# Fitting a nanobody to an anti-sigma factor antagonist

Let's begin with a tyrosine. It sits on a helix of our target, an anti-sigma factor antagonist from a candidate division KSB1 bacterium, and offers a broad aromatic face among both nonpolar and charged neighbours.

Here is the target: MQLIANTAEGITTLNLHGKLDSFTSNRLQEELLGLLVEGARKVIVDFSQVDYISSAGIRVFYVAAQRLEEISGRMVFCALPPHVKKIFDIVDMSSEFKIFATPGEAFRHLREEVS

And here is our starting binder, a nanobody: QVQLVESGGGLVQAGGSLRLSCAASGNIRRFKTMGWYRQTPGSQRELVATIIMIPGIEAGNTNYVDSVKGRFTISGDNAKNTVYLQMSSLKPEDTAVYYCNLQEGNFKYRTREEYWGQGTQVTVSS

Here is the predicted structure of the unmutated complex.
């Protein structure tokens, strides 16, 4: 599992690669929360390169989202492959988060949003 | 509207154990963080433990204040919207009113709601 972060215009895009499972979720959580400590506030999570996500991986994004709300930030998702979309549907994640088809749409949304 | 009902408090000797439970009822959202706080007279409420509860996946991502790590365990039952606090190796300084807390929100619309129980007394005698 690899996380690549790029920030432009105060918006941080996280490109996740590989498997988000019980073995990798602790490291993912540490890296993600570390970005928040370093100042990330508007966050896009791009799932286009994610091979697998487990319940432990799902909970990481809830932890991060709750932390972002505490510091007036926000998190959106984009580019869900079909297998990731299936687990998101099971937990009804689209009712709790904004999800975009592409990172460009997510970026435009966050840039234009008055927080 | 959400209501929280605590139970399981009481008097126990130092070194003893108690199990608190908190059942949530009413119009509860799917995502929630439930947990326990405690308060002594003249002090602010202190976080004790929290857990993330999402129906469809197991409850997890527990968090504890340092003073209870290794002694207290929080767990959740999504089907019953119930959270438990197993307290072991109790000390006189654990004496407090313990309050159940439920925080729910929606990250899509950025809404947040917080609910508290009435509290249950835990008294640890030396």
């Amino acid at each position: 599992m690899q996380l690549i972060a790029n920030t432009a215009e105060g918006i941080t895009t996280l490109n996740l690669h590989g498997k988000l499972d019980s073995f990798t979720s602790n490291r993912l959580q540490e890296e993600l929360l570390g970005l928040l400590v370093e100042g990330a506030r508007k966050v896009i999570v791009d799932f286009s390169q994610v091979d697998y996500i487990s319940s432990a991986g799902i909970r990481v994004f809830y932890v991060a989202a709750q932390r972002l709300e505490e510091i007036s930030g926000r998190m959106v998702f984009c580019a869900l492959p079909p297998h990731v979309k299936k687990i998101f549907d099971i937990v009804d994640m689209s009712s709790e988060f904004k999800i975009f088809a592409t990172p460009g749409e997510a970026f435009r949304h966050l840039r234009e949003e008055v927080s | 509207q959400v209501q929280l009902v605590e139970s399981g408090g009481g008097l126990v000797q130092a070194g003893g154990s108690l199990r608190l439970s908190c059942a949530a009822s009413g119009n509860i959202r799917r995502f929630k963080t439930m947990g326990w706080y405690r308060q002594t007279p003249g002090s602010q409420r202190e976080l004790v433990a929290t857990i993330i509860m999402i129906p469809g996946i197991e409850a997890g991502n527990t968090n504890y204040v340092d003073s209870v790590k290794g002694r207290f365990t929080i767990s959740g039952d999504n089907a019953k919207n119930t959270v438990y606090l197993q307290m072991s190796s109790l000390k006189p300084e654990d004496t407090a009113v313990y309050y159940c807390n439920l925080q729910e929100g929606n990250f899509k619309y950025r809404t947040r709601e917080e609910y508290w129980g009435q509290g249950t007394q835990v008294t640890v005698s030396s």

Numbering runs sequentially along each chain, making that tyrosine Tyr62. Every structure and binding effect here is a computed best guess rather than a measurement. Each mutant is built on, and compared with, the best design so far, which we call the baseline.

## 1. p.Arg30Lys

Our first entry is p.Arg30Lys, and the predicted verdict is an equivalent binder. In CDR1, arginine hydrogen-bonds to the backbone of the target's Val91 and rests against Asp92. Lysine trades that hydrogen bond for a salt bridge to Asp92, apparently an even exchange. We keep the starting design.

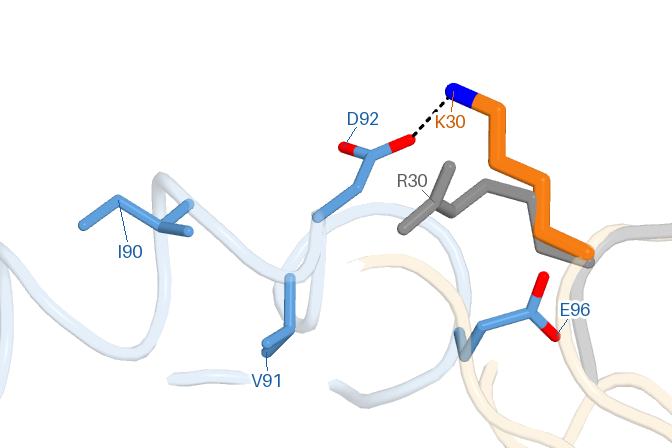
Here is p.Arg30Lys, with the old side chain gray, the new one orange, and target residues including Val91 and Asp92 blue. Throughout, dashed lines are the polar contacts of just the one model drawn; the description keeps to bonds found in a majority of the models.

## 2. p.Arg30Lys + p.Ile52Met

With p.Arg30Lys + p.Ile52Met installed, we expect a superior binder. Lys30 again pairs with the target's Asp92. In CDR2, Ile52 touches only the target's Val63, whereas the longer, flexible methionine also reaches Tyr62 and Gln66. Since lysine alone changes little, that wider packing probably explains the gain. Both substitutions enter the baseline.

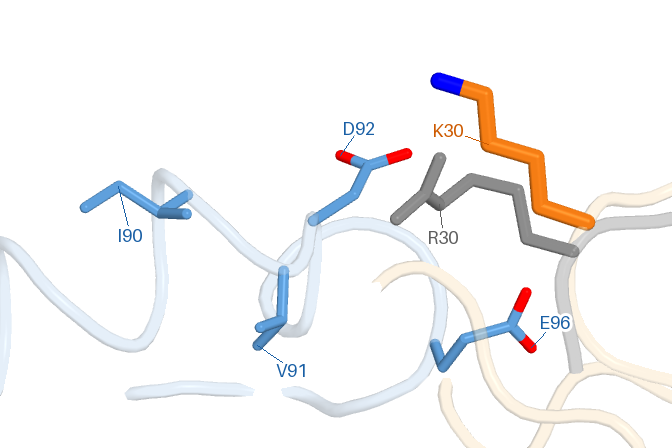
We see p.Arg30Lys beside the target's Val91 and Asp92.

## 3. p.Ile54Trp

For p.Ile54Trp, the predicted binding outlook is strongly negative. Ile54, in CDR2, lies against the target's Arg59 and Tyr62. With tryptophan, the binder cannot be placed reliably. The double ring may be too bulky, but we have no new contacts to check, and the baseline stands.

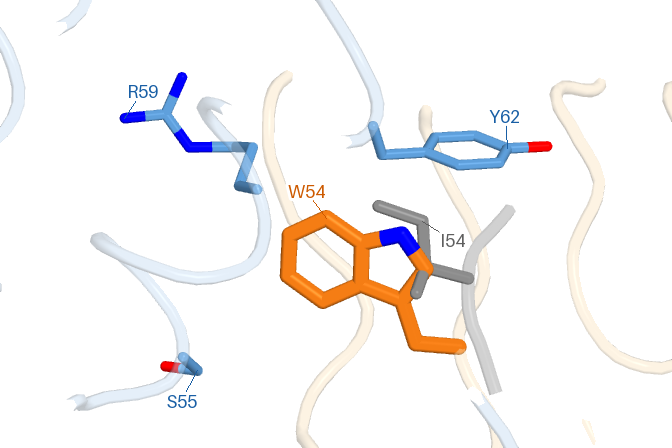
The target's Ser55, Arg59 and Tyr62 accompany p.Ile54Trp.

## 4. p.Met52Leu + p.Arg110Glu

Next comes p.Met52Leu + p.Arg110Glu. Computed verdict: a severely impaired binder. Met52 spans the target's Tyr62, Val63 and Gln66, while Arg110, in CDR3, leans on the target's Arg74. Reversing a charge beside its like sounds attractive, yet no trustworthy complex emerges. We cannot tell which substitution is responsible, and keep neither.

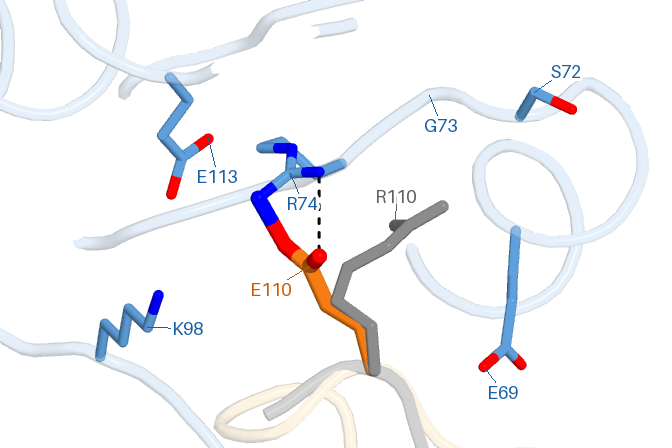
This is p.Arg110Glu near the target's Glu69, Arg74 and Glu113.

## 5. p.Met52Asn

With p.Met52Asn in place, the binder is predicted to be far inferior. No dependable binding arrangement appears. Asparagine is short and polar, so it presumably cannot replace methionine's packing across the target's Tyr62, Val63 and Gln66. Methionine stays.

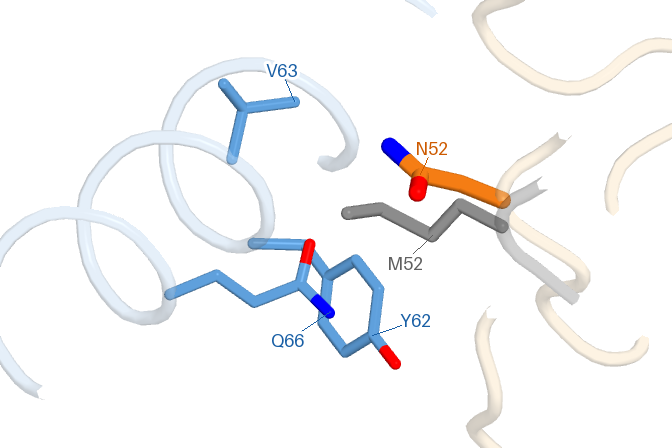
Here p.Met52Asn faces the target's Tyr62, Val63 and Gln66.

## 6. p.Phe107Asn + p.Lys108Arg

The modelled outlook for p.Phe107Asn + p.Lys108Arg is very poor. In the baseline, both CDR3 residues make backbone hydrogen bonds with the target's Glu96, and Phe107 nestles among the target's Tyr62, Ala65, Gln66 and Phe97. The mutant's placement is uncertain. Losing the ring is the more drastic chemistry, though the pair doesn't isolate it. Both are dropped.

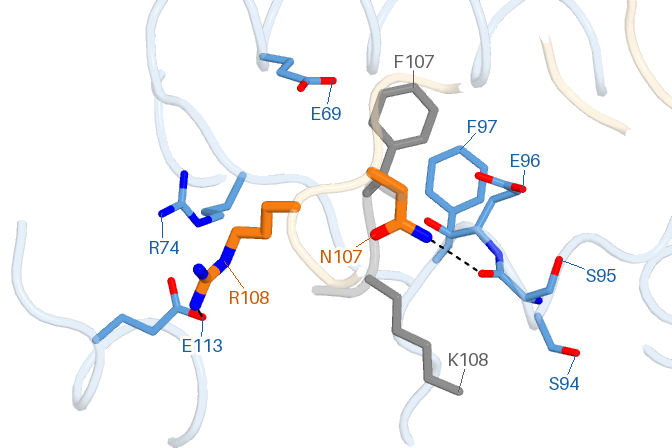
We see p.Phe107Asn + p.Lys108Arg with the target's Ser94, Glu96 and Phe97.

## 7. p.Ala59Trp

For the p.Ala59Trp entry, the predicted verdict is a comparable binder. This CDR2 alanine just grazes the target's Arg59. Tryptophan hydrogen-bonds to that arginine through its backbone, but gains no ring packing, and the binder's Lys30 loses its salt bridge. These changes may cancel, and we retain alanine.

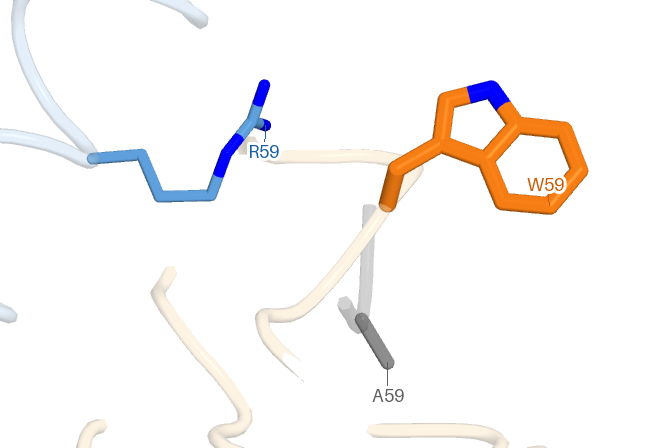
With the old binder laid onto the new pose, p.Ala59Trp appears beside the target's Arg59.

## 8. p.Thr111Ile

Install p.Thr111Ile, and the prediction is a superior binder. Threonine, in CDR3, only brushes the target's Glu69, and isoleucine makes no consistent target contact at all. The contacts don't explain this gain, but Ile111 joins the baseline.

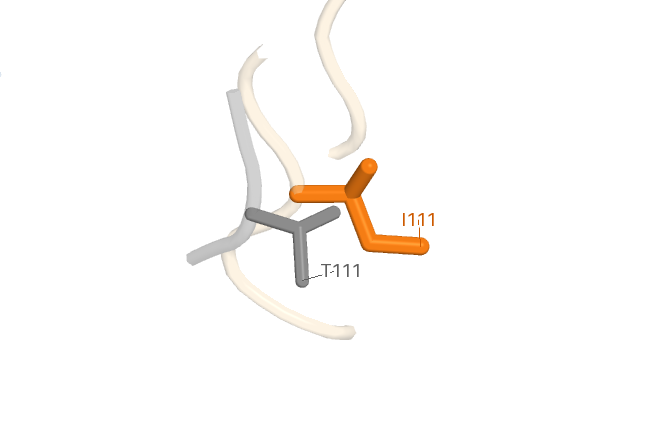
Here is p.Thr111Ile, with no target residue near enough to draw.

## 9. p.Gly56Tyr + p.Phe107Asp

For p.Gly56Tyr + p.Phe107Asp, the computed outlook is strongly negative. Tyr56, in CDR2, settles against the target's Val91, which glycine hardly reaches. Asp107 forms a salt bridge with the target's Arg74, but gives up the ring's packing and the backbone bond to Glu96. The new contacts seem poor compensation, and our baseline holds.

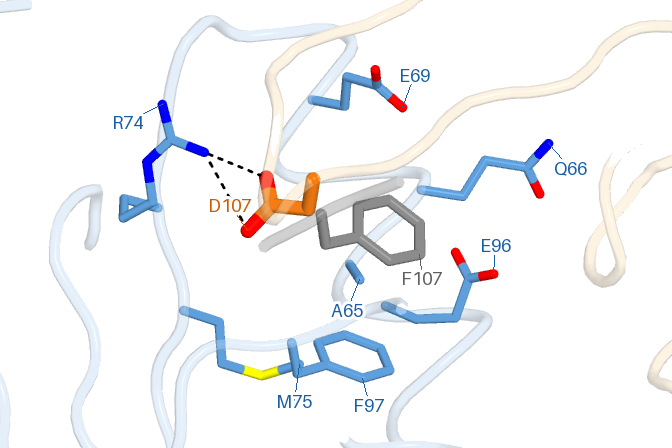
This is p.Phe107Asp among the target's Ala65, Arg74 and Phe97.

## 10. p.Ile54Val + p.Gly56Ala

Now take p.Ile54Val + p.Gly56Ala. Predicted verdict: a greatly impaired binder. The smaller valine keeps the target's Tyr62 but loses Arg59, while alanine, like glycine, only skims Val91. The binder shifts, and its framework Asn61 loses a hydrogen bond to the target's Arg59. Reduced packing or a stiffer loop could be responsible. Neither substitution survives.

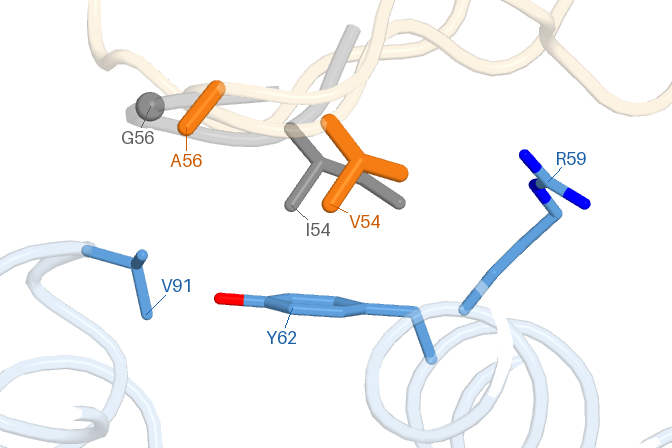
The target's Arg59, Tyr62 and Val91 accompany p.Ile54Val + p.Gly56Ala.

## 11. p.Phe31Leu + p.Thr33Gln

With p.Phe31Leu + p.Thr33Gln installed, we expect an equivalent binder. In CDR1, leucine loses phenylalanine's contacts with the target's Tyr62 and Glu96, and glutamine loses threonine's hydrogen bond to Gln66. The binder's Lys32 may compensate, now lying against Tyr62 and forming a salt bridge with Glu96. The baseline is unchanged.

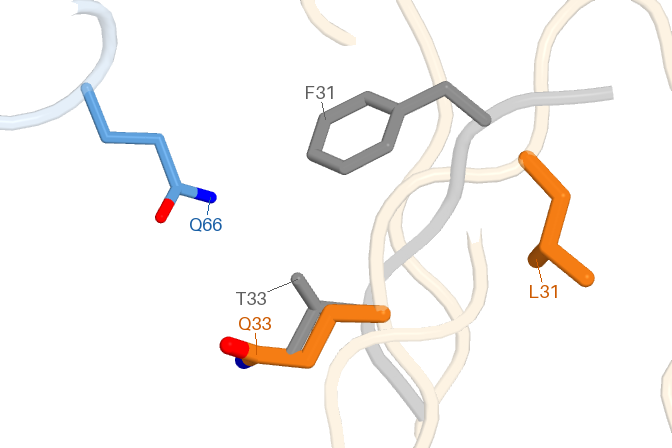
We see p.Phe31Leu + p.Thr33Gln near the target's Gln66, with the old binder overlaid on the new pose.

## 12. p.Lys108Glu

The predicted binding outlook for p.Lys108Glu is negative. Glutamate preserves lysine's backbone bond to the target's Glu96 and its packing against Phe97 and Lys98. It even adds a salt bridge to Lys98 and a backbone bond to Arg74. The binder's Asn61 loses its hydrogen bond, but the local contacts don't explain the decline. Lysine remains.

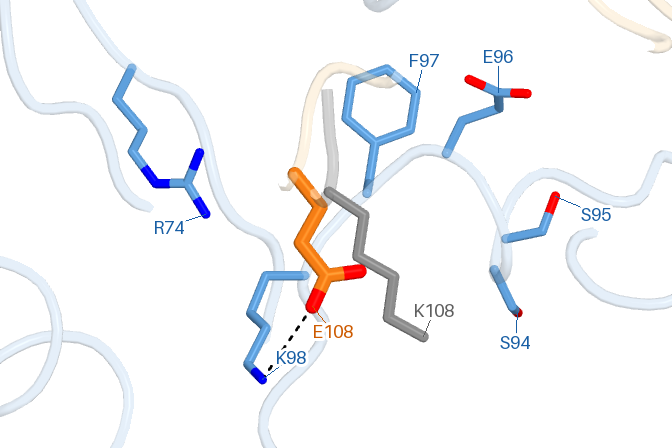
Here p.Lys108Glu sits by the target's Arg74, Glu96, Phe97 and Lys98.

## 13. p.Phe31Leu + p.Arg112Tyr

Our next entry is p.Phe31Leu + p.Arg112Tyr. Modelled verdict: an impaired binder. The binder shifts, with Leu31 now touching the target's Tyr62, Asp92 and Met93. In CDR3, Tyr112 rests on the target's Gln66, sacrificing arginine's salt bridge to Glu69, and the binder's Lys30 loses its bridge too. Those lost charge pairs plausibly contribute. We keep neither substitution.

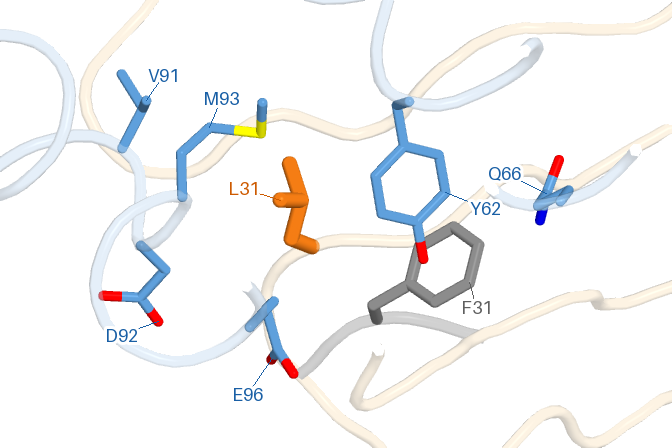
This is p.Phe31Leu with the target's Tyr62, Asp92 and Met93.

## 14. p.Phe31Ser + p.Ile54Asn

Carrying p.Phe31Ser + p.Ile54Asn, the binder is predicted to be inferior. Ser31 hydrogen-bonds to the target's Glu96 but leaves Tyr62, while Asn54 keeps Tyr62 but leaves Arg59. Other CDR2 residues close in on the tyrosine, apparently without making up for two lost hydrophobic side chains. The baseline stands.

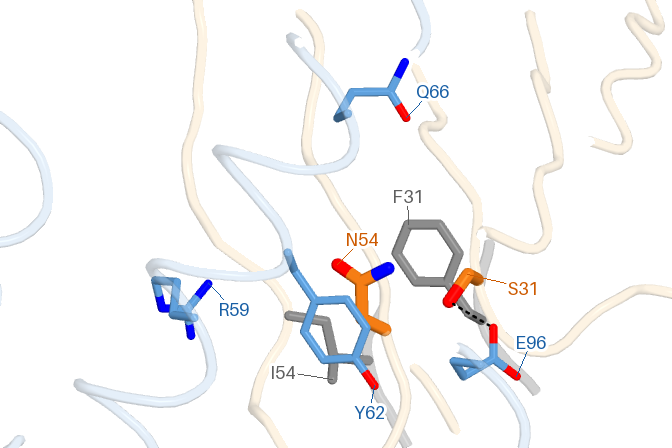
We see p.Phe31Ser + p.Ile54Asn beside the target's Arg59, Tyr62 and Glu96.

## 15. p.Ile54Phe + p.Gly105Arg

For p.Ile54Phe + p.Gly105Arg, the predicted outlook is strongly positive. Phe54 preserves the packing against the target's Arg59 and Tyr62, and the binder's neighbouring Pro55 gains contact with Tyr62 and Glu96. In CDR3, Gly105 scarcely meets the target, whereas arginine hydrogen-bonds to its Gln66 and forms salt bridges with Glu69 and Glu70. A long, positive side chain suits that acidic patch, although we cannot divide the credit. Both substitutions enter the baseline.

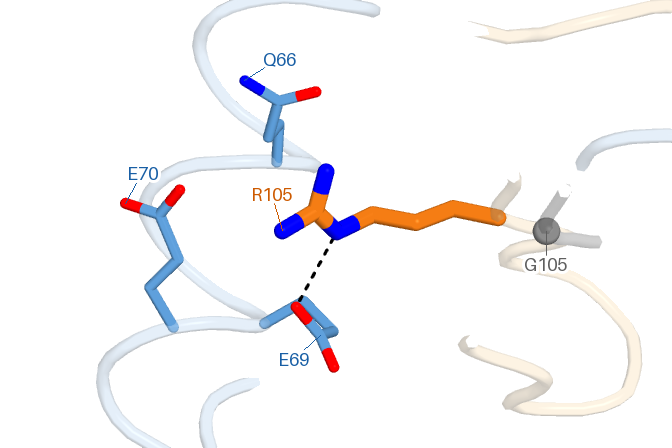
Here p.Gly105Arg faces the target's Gln66, Glu69 and Glu70.

## 16. p.Phe107Ile

Consider p.Phe107Ile. Computed verdict: a severely impaired binder. Phenylalanine touches the target's Tyr62, Ala65, Gln66 and Phe97. Isoleucine packs only against Ala65, though its backbone still bonds to Glu96. Hydrophobicity alone seems insufficient without the ring's shape and reach, so phenylalanine stays.

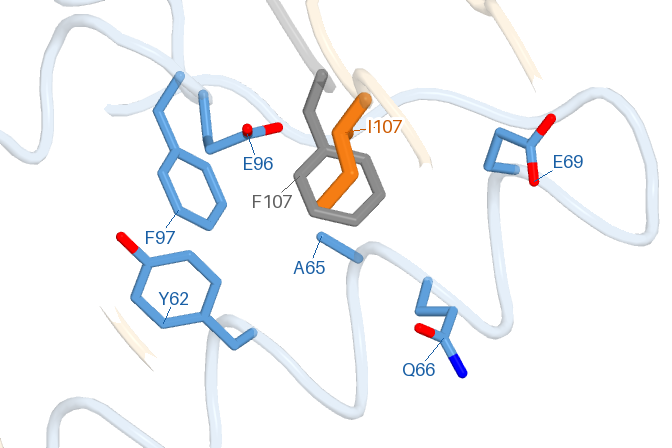
This is p.Phe107Ile among the target's Tyr62, Ala65, Gln66 and Phe97.

## What this target wants

Our best design is mutant 15, carrying p.Arg30Lys + p.Ile52Met + p.Ile54Phe + p.Gly105Arg + p.Thr111Ile. It is predicted to bind far better than the start, with a confidently modelled interface.

Here is its sequence: QVQLVESGGGLVQAGGSLRLSCAASGNIRKFKTMGWYRQTPGSQRELVATIMMFPGIEAGNTNYVDSVKGRFTISGDNAKNTVYLQMSSLKPEDTAVYYCNLQERNFKYRIREEYWGQGTQVTVSS

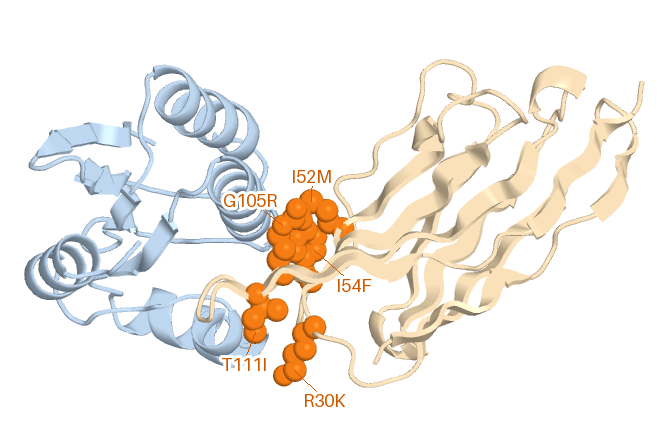
The whole final complex shows the target pale blue, the binder pale orange, and side chains differing from the start as orange spheres.

So what do the predictions favor? First, hydrophobic cover around the target's Tyr62, supplied by the binder's Met52, Phe54 and especially Phe107. Every mutant lacking that last ring fares far worse.

Second, they favor a CDR3 whose backbone, at positions 107 and 108, pairs with the target's Glu96, and whose Arg105 and Arg112 meet the acidic patch at Glu69 and Glu70. They also prefer isoleucine at binder position 111, for reasons the contacts leave open. CDR1 appears more forgiving.

Finally, they advise against asparagine at binder position 52, tryptophan at 54 and glutamate at 108. Smaller or polar residues at 54 also look risky, though they appear only alongside other substitutions. On this surface, a new salt bridge does not by itself promise better predicted binding, so preserve the packing around the tyrosine first.